# Side-Chain Recognition in an Antibody Fv Designed Against Glyoxalase

The target was a glyoxalase from Micromonospora.

Target sequence: MQSVYPVLRYPDVRAAVDFLCSAFGLTVREVHELPDGTVVHVELAFAGDLVMLGPGPAPRSRPADDDYGVYLAIEDVDAHHERARAAGAEIVRAPFDTDYGSRDYVARDLIGLVWSFGTYRP

Starting Fv, numbered sequentially along each chain: VH: QVELVQSGAEVKKPGESLKISCKGSGYDFTGHFIGWVRQAPGKGLEWMGIIFPYDSFTRYSPSFQGQVTISADKSISTAYLQWSSLKASDTAMYYCARLLGAGSEEKEEYWGQGTLVTVSS VL: DIALTQPASVSGSPGQSITISCTGTSSDVGDLDYVSWYQQHPGKAPKLMIYEVSKRASGVSNRFSGSKSGNTASLTISGLQAEDEADYYCSSLIRYTFYWVFGGGTKLTVL

The predicted pose of the binder on its target:
């Protein structure tokens, strides 16, 4: 049972949903809209865990490559990376092996926020 | 050598079902997108949709959504294009291709030889 | 809606240069960073010539070049040869959507 939920803010929540689902393989669980169609809350699932999205301003400046981010544990980093790359996601680091036995890659989402992917499971 | 080999030509009647195939070899089949393209006689090229065989992620061009099914069997490195009920307007050449996608470091795209589908009474 | 517009035909004499245009017709295709160009001879599968606007595919002559300006991508063929007579298609990925679209095609005639 998940007790910690990342909460991410995007100027265009619908575009963020499209990106995160298409490039990073998340799936929509819940979408909450106002009567005029404005999206105010989204829950995206990945391997049974949720990430929460809502509206908010983009960062004023581009986050550093090693800045605050979200880590997704996955089985096949190379296949996941290929999907993200082919979707047009910005690849910060192509797949590499770490000295602690994980295979990782790093990409940015549509507004430059950093996401890490790896085989390591805490 | 990367190669895409498609199933042979088909002659069908309206209302019949059909499943044509595209077998990939010489590369990791599951880690690359396969796209399907239609070309009606004397007409231009149309993207129909794509599949990522690793997780079966698919996308259809809007005009083909609900009209065909794109699938893959990664155990035999084969992608499929399938109709439940053919129409005469489905008469066309169908190509599969291994797509480069955005930001690819590869400089080659690989295309199957084409499968001619003829639908007539 | 998503559309790419090409001229129906162009012609040129051997040794000349010709340019084929590909124009996006809506805001959905305003980002042409992922435009490709394909050559198709009669009875053959399409052959990728240019990808990502200006990058040449493997084995493609440097007589073929691509560019863009605003909402229009261009394929230029210099030193035109008889074997260049074919149909040419532009294609674009709509970034993050995995929707690809083809232009209507341009028939190149070499006189």
């Amino acid at each position: 049972m998940q007790s910690v939920y990342p909460v991410l803010r995007y100027p265009d929540v619908r575009a963020a949903v499209d990106f995160l689902c298409s490039a990073f393989g998340l799936t929509v669980r819940e979408v909450h809209e106002l009567p005029d169609g404005t999206v105010v809350h989204v829950e995206l699932a990945f391997a049974g865990d949720l990430v929460m999205l809502g509206p908010g301003p983009a960062p004023r400046s581009r986050p550093a490559d090693d800045d605050y981010g979200v880590y997704l544990a996955i089985e096949d980093v190379d296949a996941h990376h290929e999907r993200a790359r082919a979707a047009g996601a910005e690849i910060v680091r192509a797949p590499f092996d770490t000295d602690y036995g994980s295979r990782d890659y790093v990409a940015r989402d549509l507004i430059g926020l950093v996401w890490s992917f790896g085989t390591y499971r805490p | 050598q990367v190669e895409l080999v498609q199933s042979g030509a088909e002659v069908k009647k309206p209302g019949e079902s059909l499943k044509i195939s595209c077998k990939g070899s010489g590369y990791d089949f599951t880690g690359h997108f396969i796209g399907w393209v239609r070309q009606a006689p004397g007409k231009g090229l149309e993207w129909m949709g794509i599949i990522f065989p690793y997780d079966s992620f698919t996308r259809y061009s809007p005009s083909f959504q609900g009209q065909v099914t794109i699938s893959a069997d990664k155990s035999i490195s084969t992608a499929y294009l399938q109709w439940s009920s053919l129409k005469a307007s489905d008469t066309a050449m169908y190509y599969c291709a291994r797509l480069l996608g955005a930001g690819s470091e590869e400089k080659e795209e690989y295309w199957g030889q084409g499968t001619l589908v003829t639908v007539s009474s | 809606d998503i559309a790419l517009t090409q001229p129906a035909s162009v012609s040129g004499s051997p040794g000349q240069s010709i340019t084929i245009s590909c124009t996006g017709t809506s805001s959905d295709v305003g980002d042409l960073d992922y435009v490709s160009w394909y050559q198709q001879h009669p009875g053959k599968a399409p052959k990728l010539m240019i990808y990502e606007v200006s990058k040449r595919a493997s084995g493609v002559s440097n007589r073929f070049s691509g560019s863009k300006s605003g909402n229009t991508a261009s394929l230029t063929i210099s030193g035109l040869q008889a074997e260049d007579e074919a149909d040419y298609y532009c294609s674009s990925l709509i970034r993050y959507t995995f929707y690809w679209v083809f232009g209507g095609g341009t028939k190149l005639t070499v006189l």

All structures and outcomes described here came from computed predictions, and none from measurement.

## Round 1: Heavy-chain G101M

With heavy-chain G101M, recognition of the target was predicted to deteriorate sharply. The glycine, in CDR-H3, had only grazed target R85 and A86, and the methionine variant could not be placed reliably on the target. The loop may have lacked room for a long side chain, or needed a backbone shape that glycine adopts easily. The starting design remained the baseline.

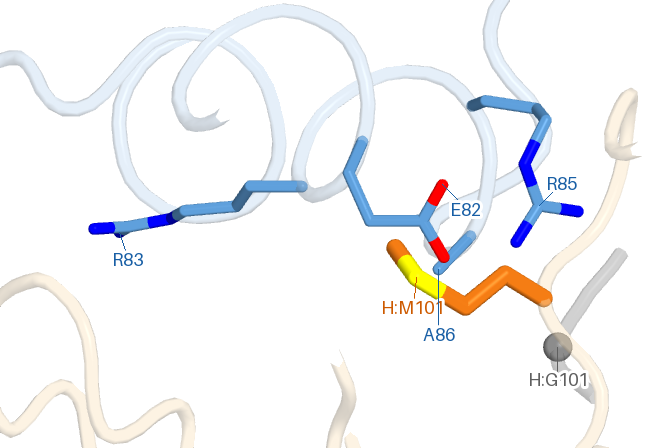
Heavy-chain G101M is laid onto the earlier design's pose, with the old residue in gray, the new side chain in orange and target E82, R83, R85 and A86 in blue. Throughout, dashed lines are the polar contacts of just the one model drawn; the discussion ignores those that don't recur across predictions.

## Round 2: Heavy-chain A102Y

Heavy-chain A102Y was likely a major setback. This CDR-H3 alanine had rested against target A86, while its backbone formed hydrogen bonds with target R85 and the backbone of A86. With tyrosine, no dependable binding arrangement emerged. Backbone pairing requires a close approach, which a bulky ring plausibly prevented. Alanine was retained.

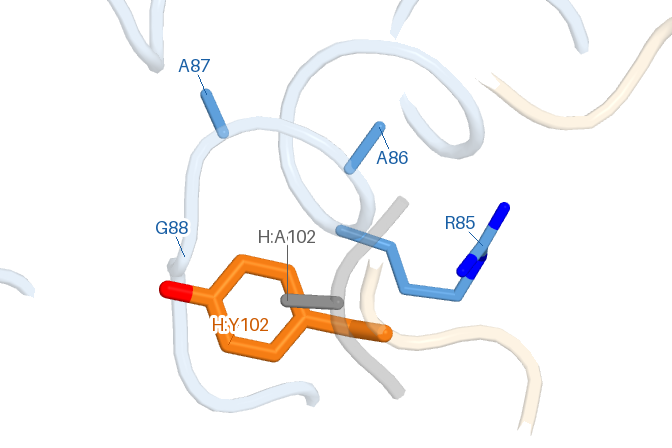
Heavy-chain A102Y is shown beside target R85, A86, A87 and G88.

## Round 3: Heavy-chain G31K

Predicted binding strength for the heavy-chain G31K variant was higher than for the baseline. Glycine at this CDR-H1 position had made only glancing contact with target E82. Lysine formed a salt bridge with target D76 and lay against D78 and A79. Its long, positively charged side chain appeared well suited to this acidic patch, where a target loop entered a helix. The variant became the baseline.

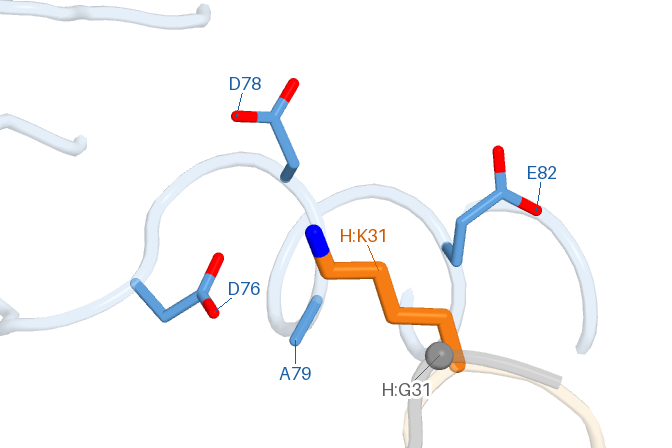
Heavy-chain G31K is shown with target D76, D78, A79 and E82.

## Round 4: Heavy-chain A102G

For modelled binding to the target, heavy-chain A102G was harmful. Glycine preserved the backbone hydrogen bond to target R85 but lost both the packing and the backbone pairing with target A86. Taken with the tyrosine result, this suggested a narrow size preference: a methyl group could touch the helix and steady the loop without crowding either. Alanine stayed.

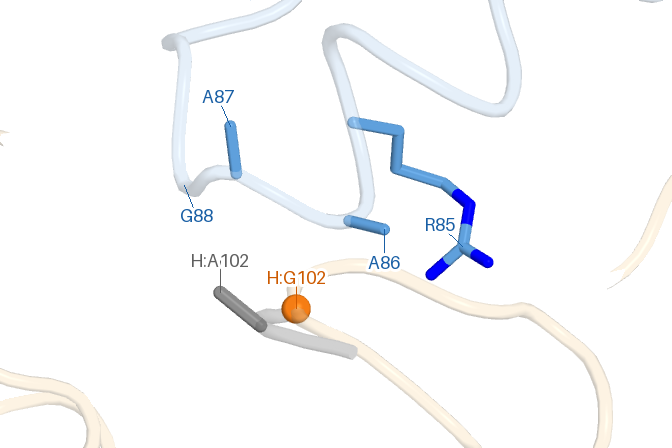
Heavy-chain A102G is shown near target R85, A86, A87 and G88.

## Round 5: Heavy-chain F57D

Under heavy-chain F57D, the computed affinity moved steeply downward. In the baseline, this CDR-H2 phenylalanine lay against target S22 and R83. Aspartate still touched R83 and added a salt bridge to it, but no longer reached S22. Heavy-chain R59 also came close to the like charge of target R83, and light-chain R95 and Y96 lost their packing against target G88. The new ion pair apparently could not offset the missing ring and these wider changes. The mutation was discarded.

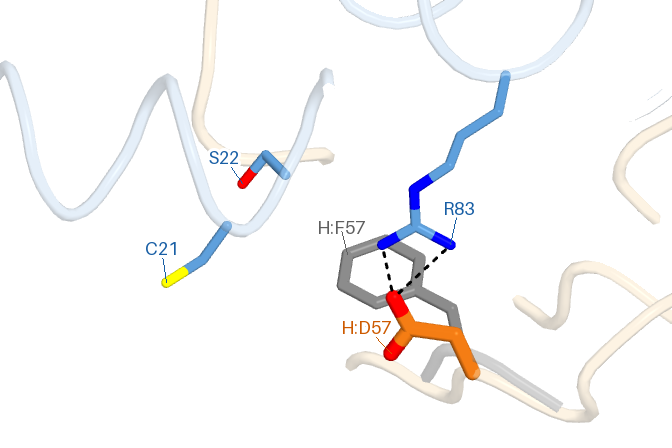
Heavy-chain F57D is shown with target C21, S22 and R83.

## Round 6: Heavy-chain F57M

With heavy-chain F57M, recognition was expected to deteriorate greatly. Methionine maintained contact with target R83 but not S22. Elsewhere, heavy-chain K31 lost its packing against target D78, as did light-chain R95 against target G88. Since a flexible nonpolar replacement fared badly, as the charged one had, the broad, rigid shape of the ring probably mattered. Phenylalanine was kept.

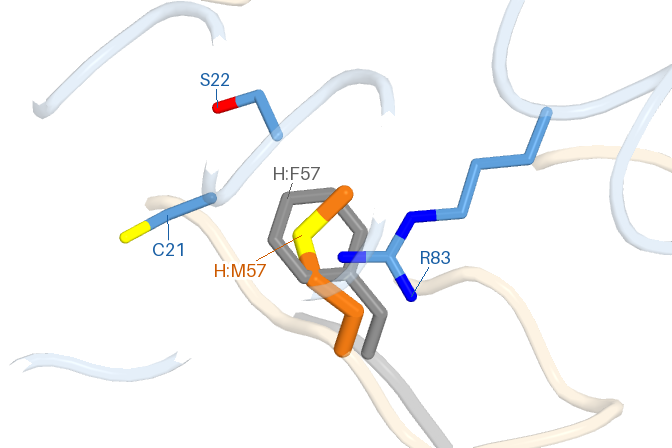
Heavy-chain F57M is shown beside target C21, S22 and R83.

## Round 7: Heavy-chain F52L

Heavy-chain F52L was likely a severe setback. The CDR-H2 phenylalanine had spanned target A79, E82 and R83, roughly a turn of helix, whereas leucine reached only R83. The hydrogen bond from heavy-chain R59 to target S22 also disappeared. A shorter, branched side chain seemed unable to cover the surface as the flat ring had. The baseline was unchanged.

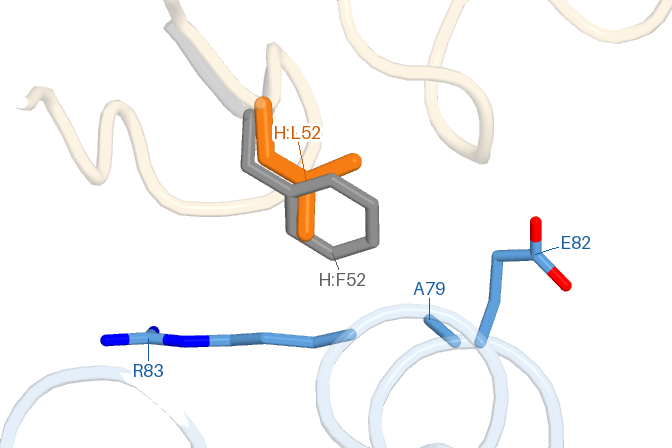
Heavy-chain F52L is shown with target A79, E82 and R83.

## Round 8: Heavy-chain K31S

Modelled binding strength for the heavy-chain K31S variant was lower than for the baseline. Serine gave up the salt bridge to target D76 and the packing along D78 and A79, and merely brushed A79 and E82. It thus resembled the original glycine, suggesting that polarity was no substitute for reach and positive charge. Lysine remained in place.

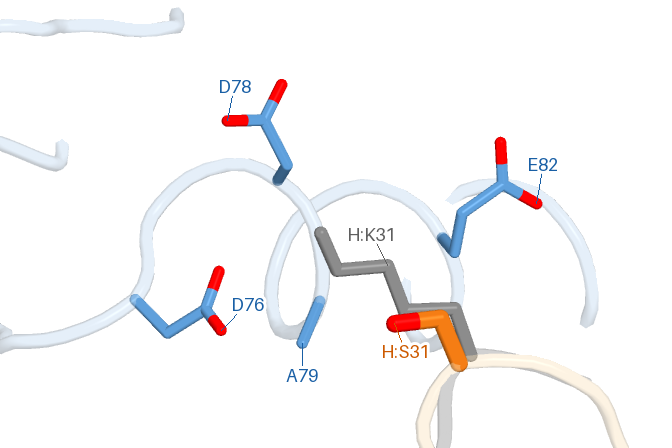
Heavy-chain K31S is shown near target D76, D78, A79 and E82.

## Round 9: Heavy-chain D55Q

For binding to the target, heavy-chain D55Q was predicted to be harmful. The CDR-H2 aspartate had formed a salt bridge with target R83. Glutamine lay against the same arginine and formed a hydrogen bond with it, so the partners stayed in contact. The neutral amide, however, probably offered less attraction than the negatively charged carboxylate. Aspartate was retained.

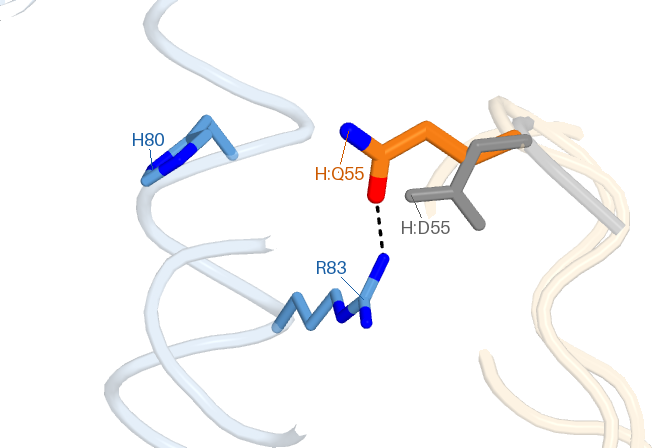
Heavy-chain D55Q is shown with target H80 and R83.

## Round 10: Heavy-chain F52Y

Under heavy-chain F52Y, the predicted affinity moved upward. Tyrosine preserved the ring's contacts with target A79, E82 and R83 and added a hydrogen bond to the backbone of A79. Where leucine had surrendered part of the helix surface, tyrosine covered it and supplied a hydroxyl group, the likely source of the gain. The mutation joined heavy-chain G31K in the baseline.

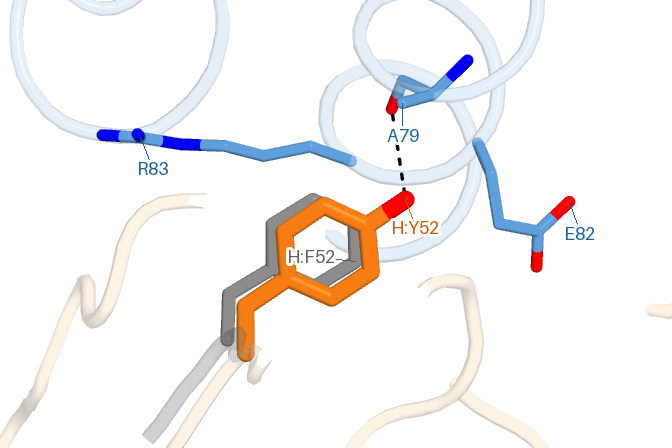
Heavy-chain F52Y is shown beside target A79, E82 and R83.

## Round 11: Heavy-chain F33R

With heavy-chain F33R, computed recognition of the target deteriorated drastically. This CDR-H1 phenylalanine had leaned on target R83 and A86, and the arginine variant yielded no trustworthy model of the complex. Losing the ring while placing a positive charge near target R83 was a plausible cause, although the two effects could not be separated. The mutation was not carried forward.

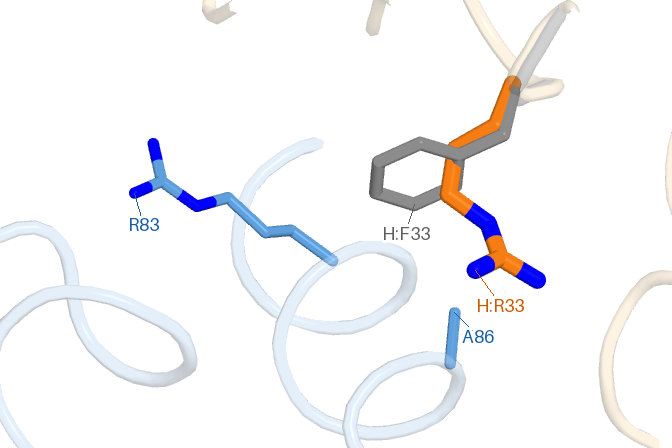
Heavy-chain F33R is laid onto the earlier design's pose beside target R83 and A86.

## Round 12: Light-chain R95K

Light-chain R95K was likely a wash. In the baseline, this CDR-L3 arginine rested against G88 in a target loop, and lysine did the same. Both side chains are long and positively charged, and the contact seemed not to require arginine's guanidinium group. With no clear gain, the baseline kept arginine.

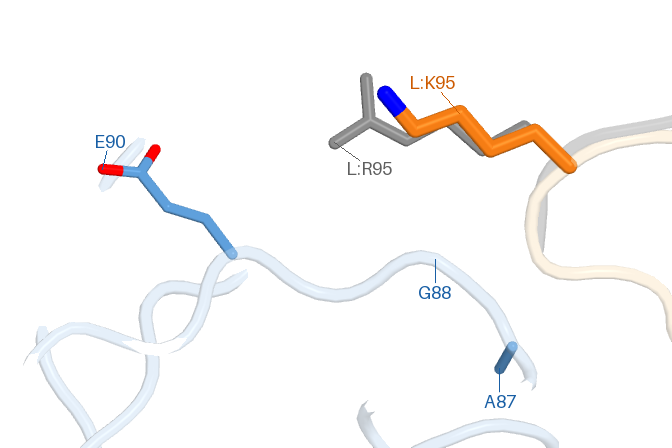
Light-chain R95K is shown with target A87, G88 and E90.

## Round 13: Heavy-chain Y54G

Expected binding strength for the heavy-chain Y54G variant was far lower than for the baseline. The CDR-H2 tyrosine had covered target D76 and A79, in the patch also engaged by heavy-chain K31. With glycine, the position of the Fv on the target became uncertain. Removing the ring presumably cost that packing and may also have loosened the loop. Tyrosine stayed.

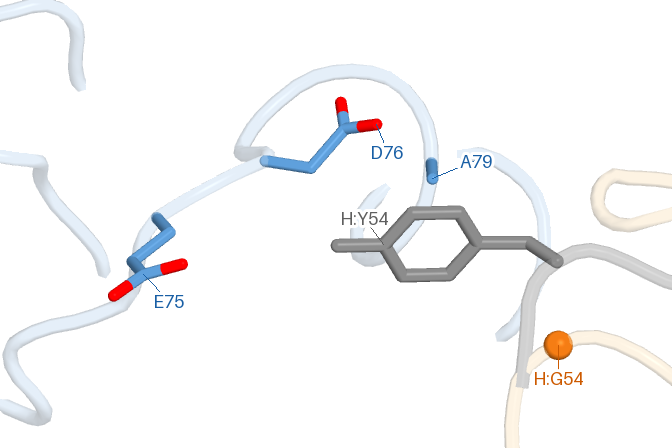
Heavy-chain Y54G is shown near target E75, D76 and A79.

## Round 14: Heavy-chain G103F

For predicted binding, heavy-chain G103F was very harmful. The backbone of this CDR-H3 glycine had formed a hydrogen bond with target R85, and no convincing bound structure was obtained with phenylalanine. As at heavy-chain positions 101 and 102, a large side chain seemed incompatible with a loop that approached the helix through its backbone. The baseline stood.

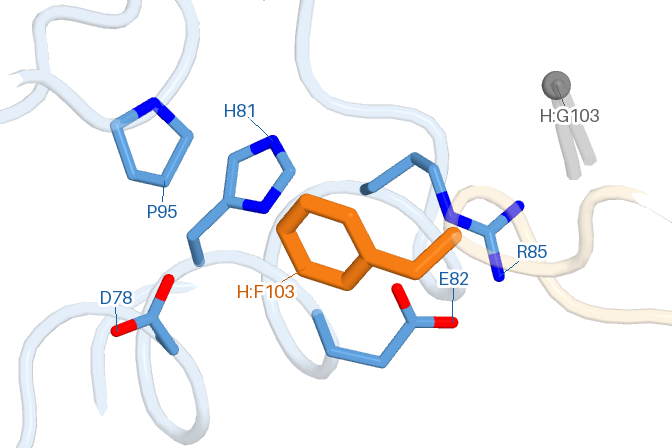
Heavy-chain G103F is laid onto the earlier design's pose with target D78, H81, E82, R85 and P95.

## Round 15: Light-chain F98L

Under light-chain F98L, the modelled affinity rose. Phenylalanine at this CDR-L3 position had touched target S22, A86 and A87. Leucine kept only S22 and A87, and the backbone of light-chain Y96 lost its hydrogen bond to target S22. The contacts therefore did not explain the gain, though leucine may have fitted more comfortably against the neighbouring helices. The variant became the baseline.

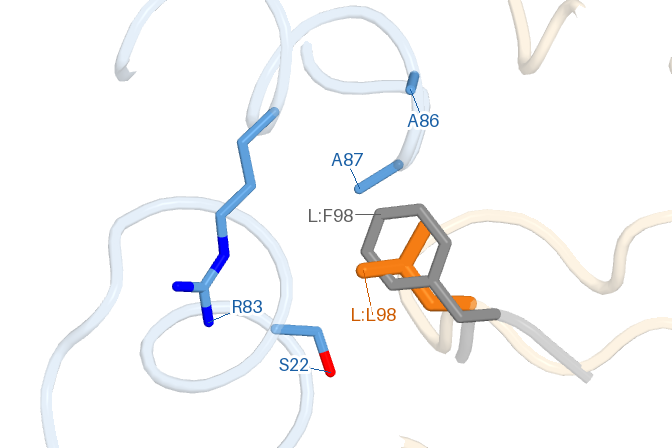
Light-chain F98L is shown with target S22, R83, A86 and A87.

## Round 16: Light-chain L98V

With light-chain L98V, recognition was predicted to deteriorate. Valine touched target S22 and A87 as leucine had, but the surrounding contacts changed. Light-chain T97 gained contact with target D18, while light-chain Y96 lost its backbone pairing with target A87 and its packing against G88. Valine, which is shorter and branches closer to the backbone, may have shifted the loop. Leucine was retained.

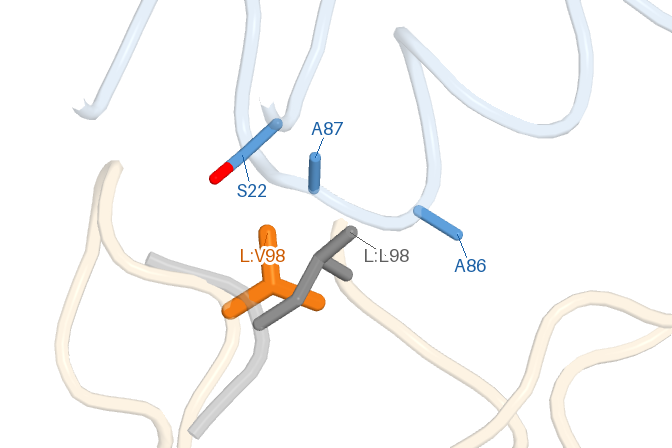
Light-chain L98V is shown beside target S22, A86 and A87.

## The resulting design

The best design combined heavy-chain G31K and F52Y with light-chain F98L. It ranked far above the starting design, and its interface was predicted with confidence.

Final sequence: VH: QVELVQSGAEVKKPGESLKISCKGSGYDFTKHFIGWVRQAPGKGLEWMGIIYPYDSFTRYSPSFQGQVTISADKSISTAYLQWSSLKASDTAMYYCARLLGAGSEEKEEYWGQGTLVTVSS VL: DIALTQPASVSGSPGQSITISCTGTSSDVGDLDYVSWYQQHPGKAPKLMIYEVSKRASGVSNRFSGSKSGNTASLTISGLQAEDEADYYCSSLIRYTLYWVFGGGTKLTVL

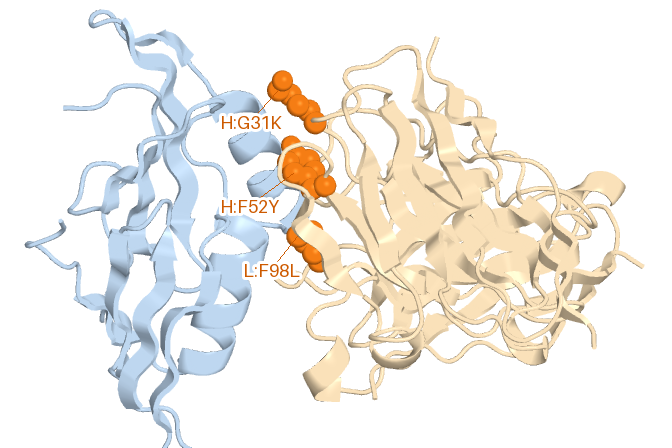
The whole final complex is shown with the target in pale blue, the Fv in pale orange and the side chains that differ from the start as orange spheres.

## What the target asked of a binder

The predictions favored aromatic coverage of the target helix around A79, R83 and A86, supplied by heavy-chain F33, Y52, Y54 and F57. Every nonaromatic replacement tried at these positions fared much worse. At position 52, tyrosine was preferred to phenylalanine and added a hydrogen bond to the target backbone.

Complementary charge was favored at particular sites: lysine at heavy-chain position 31 for target D76, and aspartate at heavy-chain position 55 for target R83. Neutral polar substitutes lowered predicted binding, and a salt bridge gained at the expense of the heavy-chain F57 ring was a poor exchange. Heavy-chain R59 engaged target D18 and S22 in the final model, but was never varied.

In heavy-chain CDR-H3, where backbone groups met target R85 and A86, the preference was for small residues: glycine at 101 and 103, and alanine at 102. Light-chain position 98 favored leucine over both phenylalanine and valine, while light-chain position 95 accepted arginine or lysine. Between them, the unvaried light-chain Y96 lay against target F19, G88 and L110 and paired with the backbone of A87.

Above all, the predictions argued against removing the heavy-chain rings that covered the helix or adding bulk to the CDR-H3 segment beside it.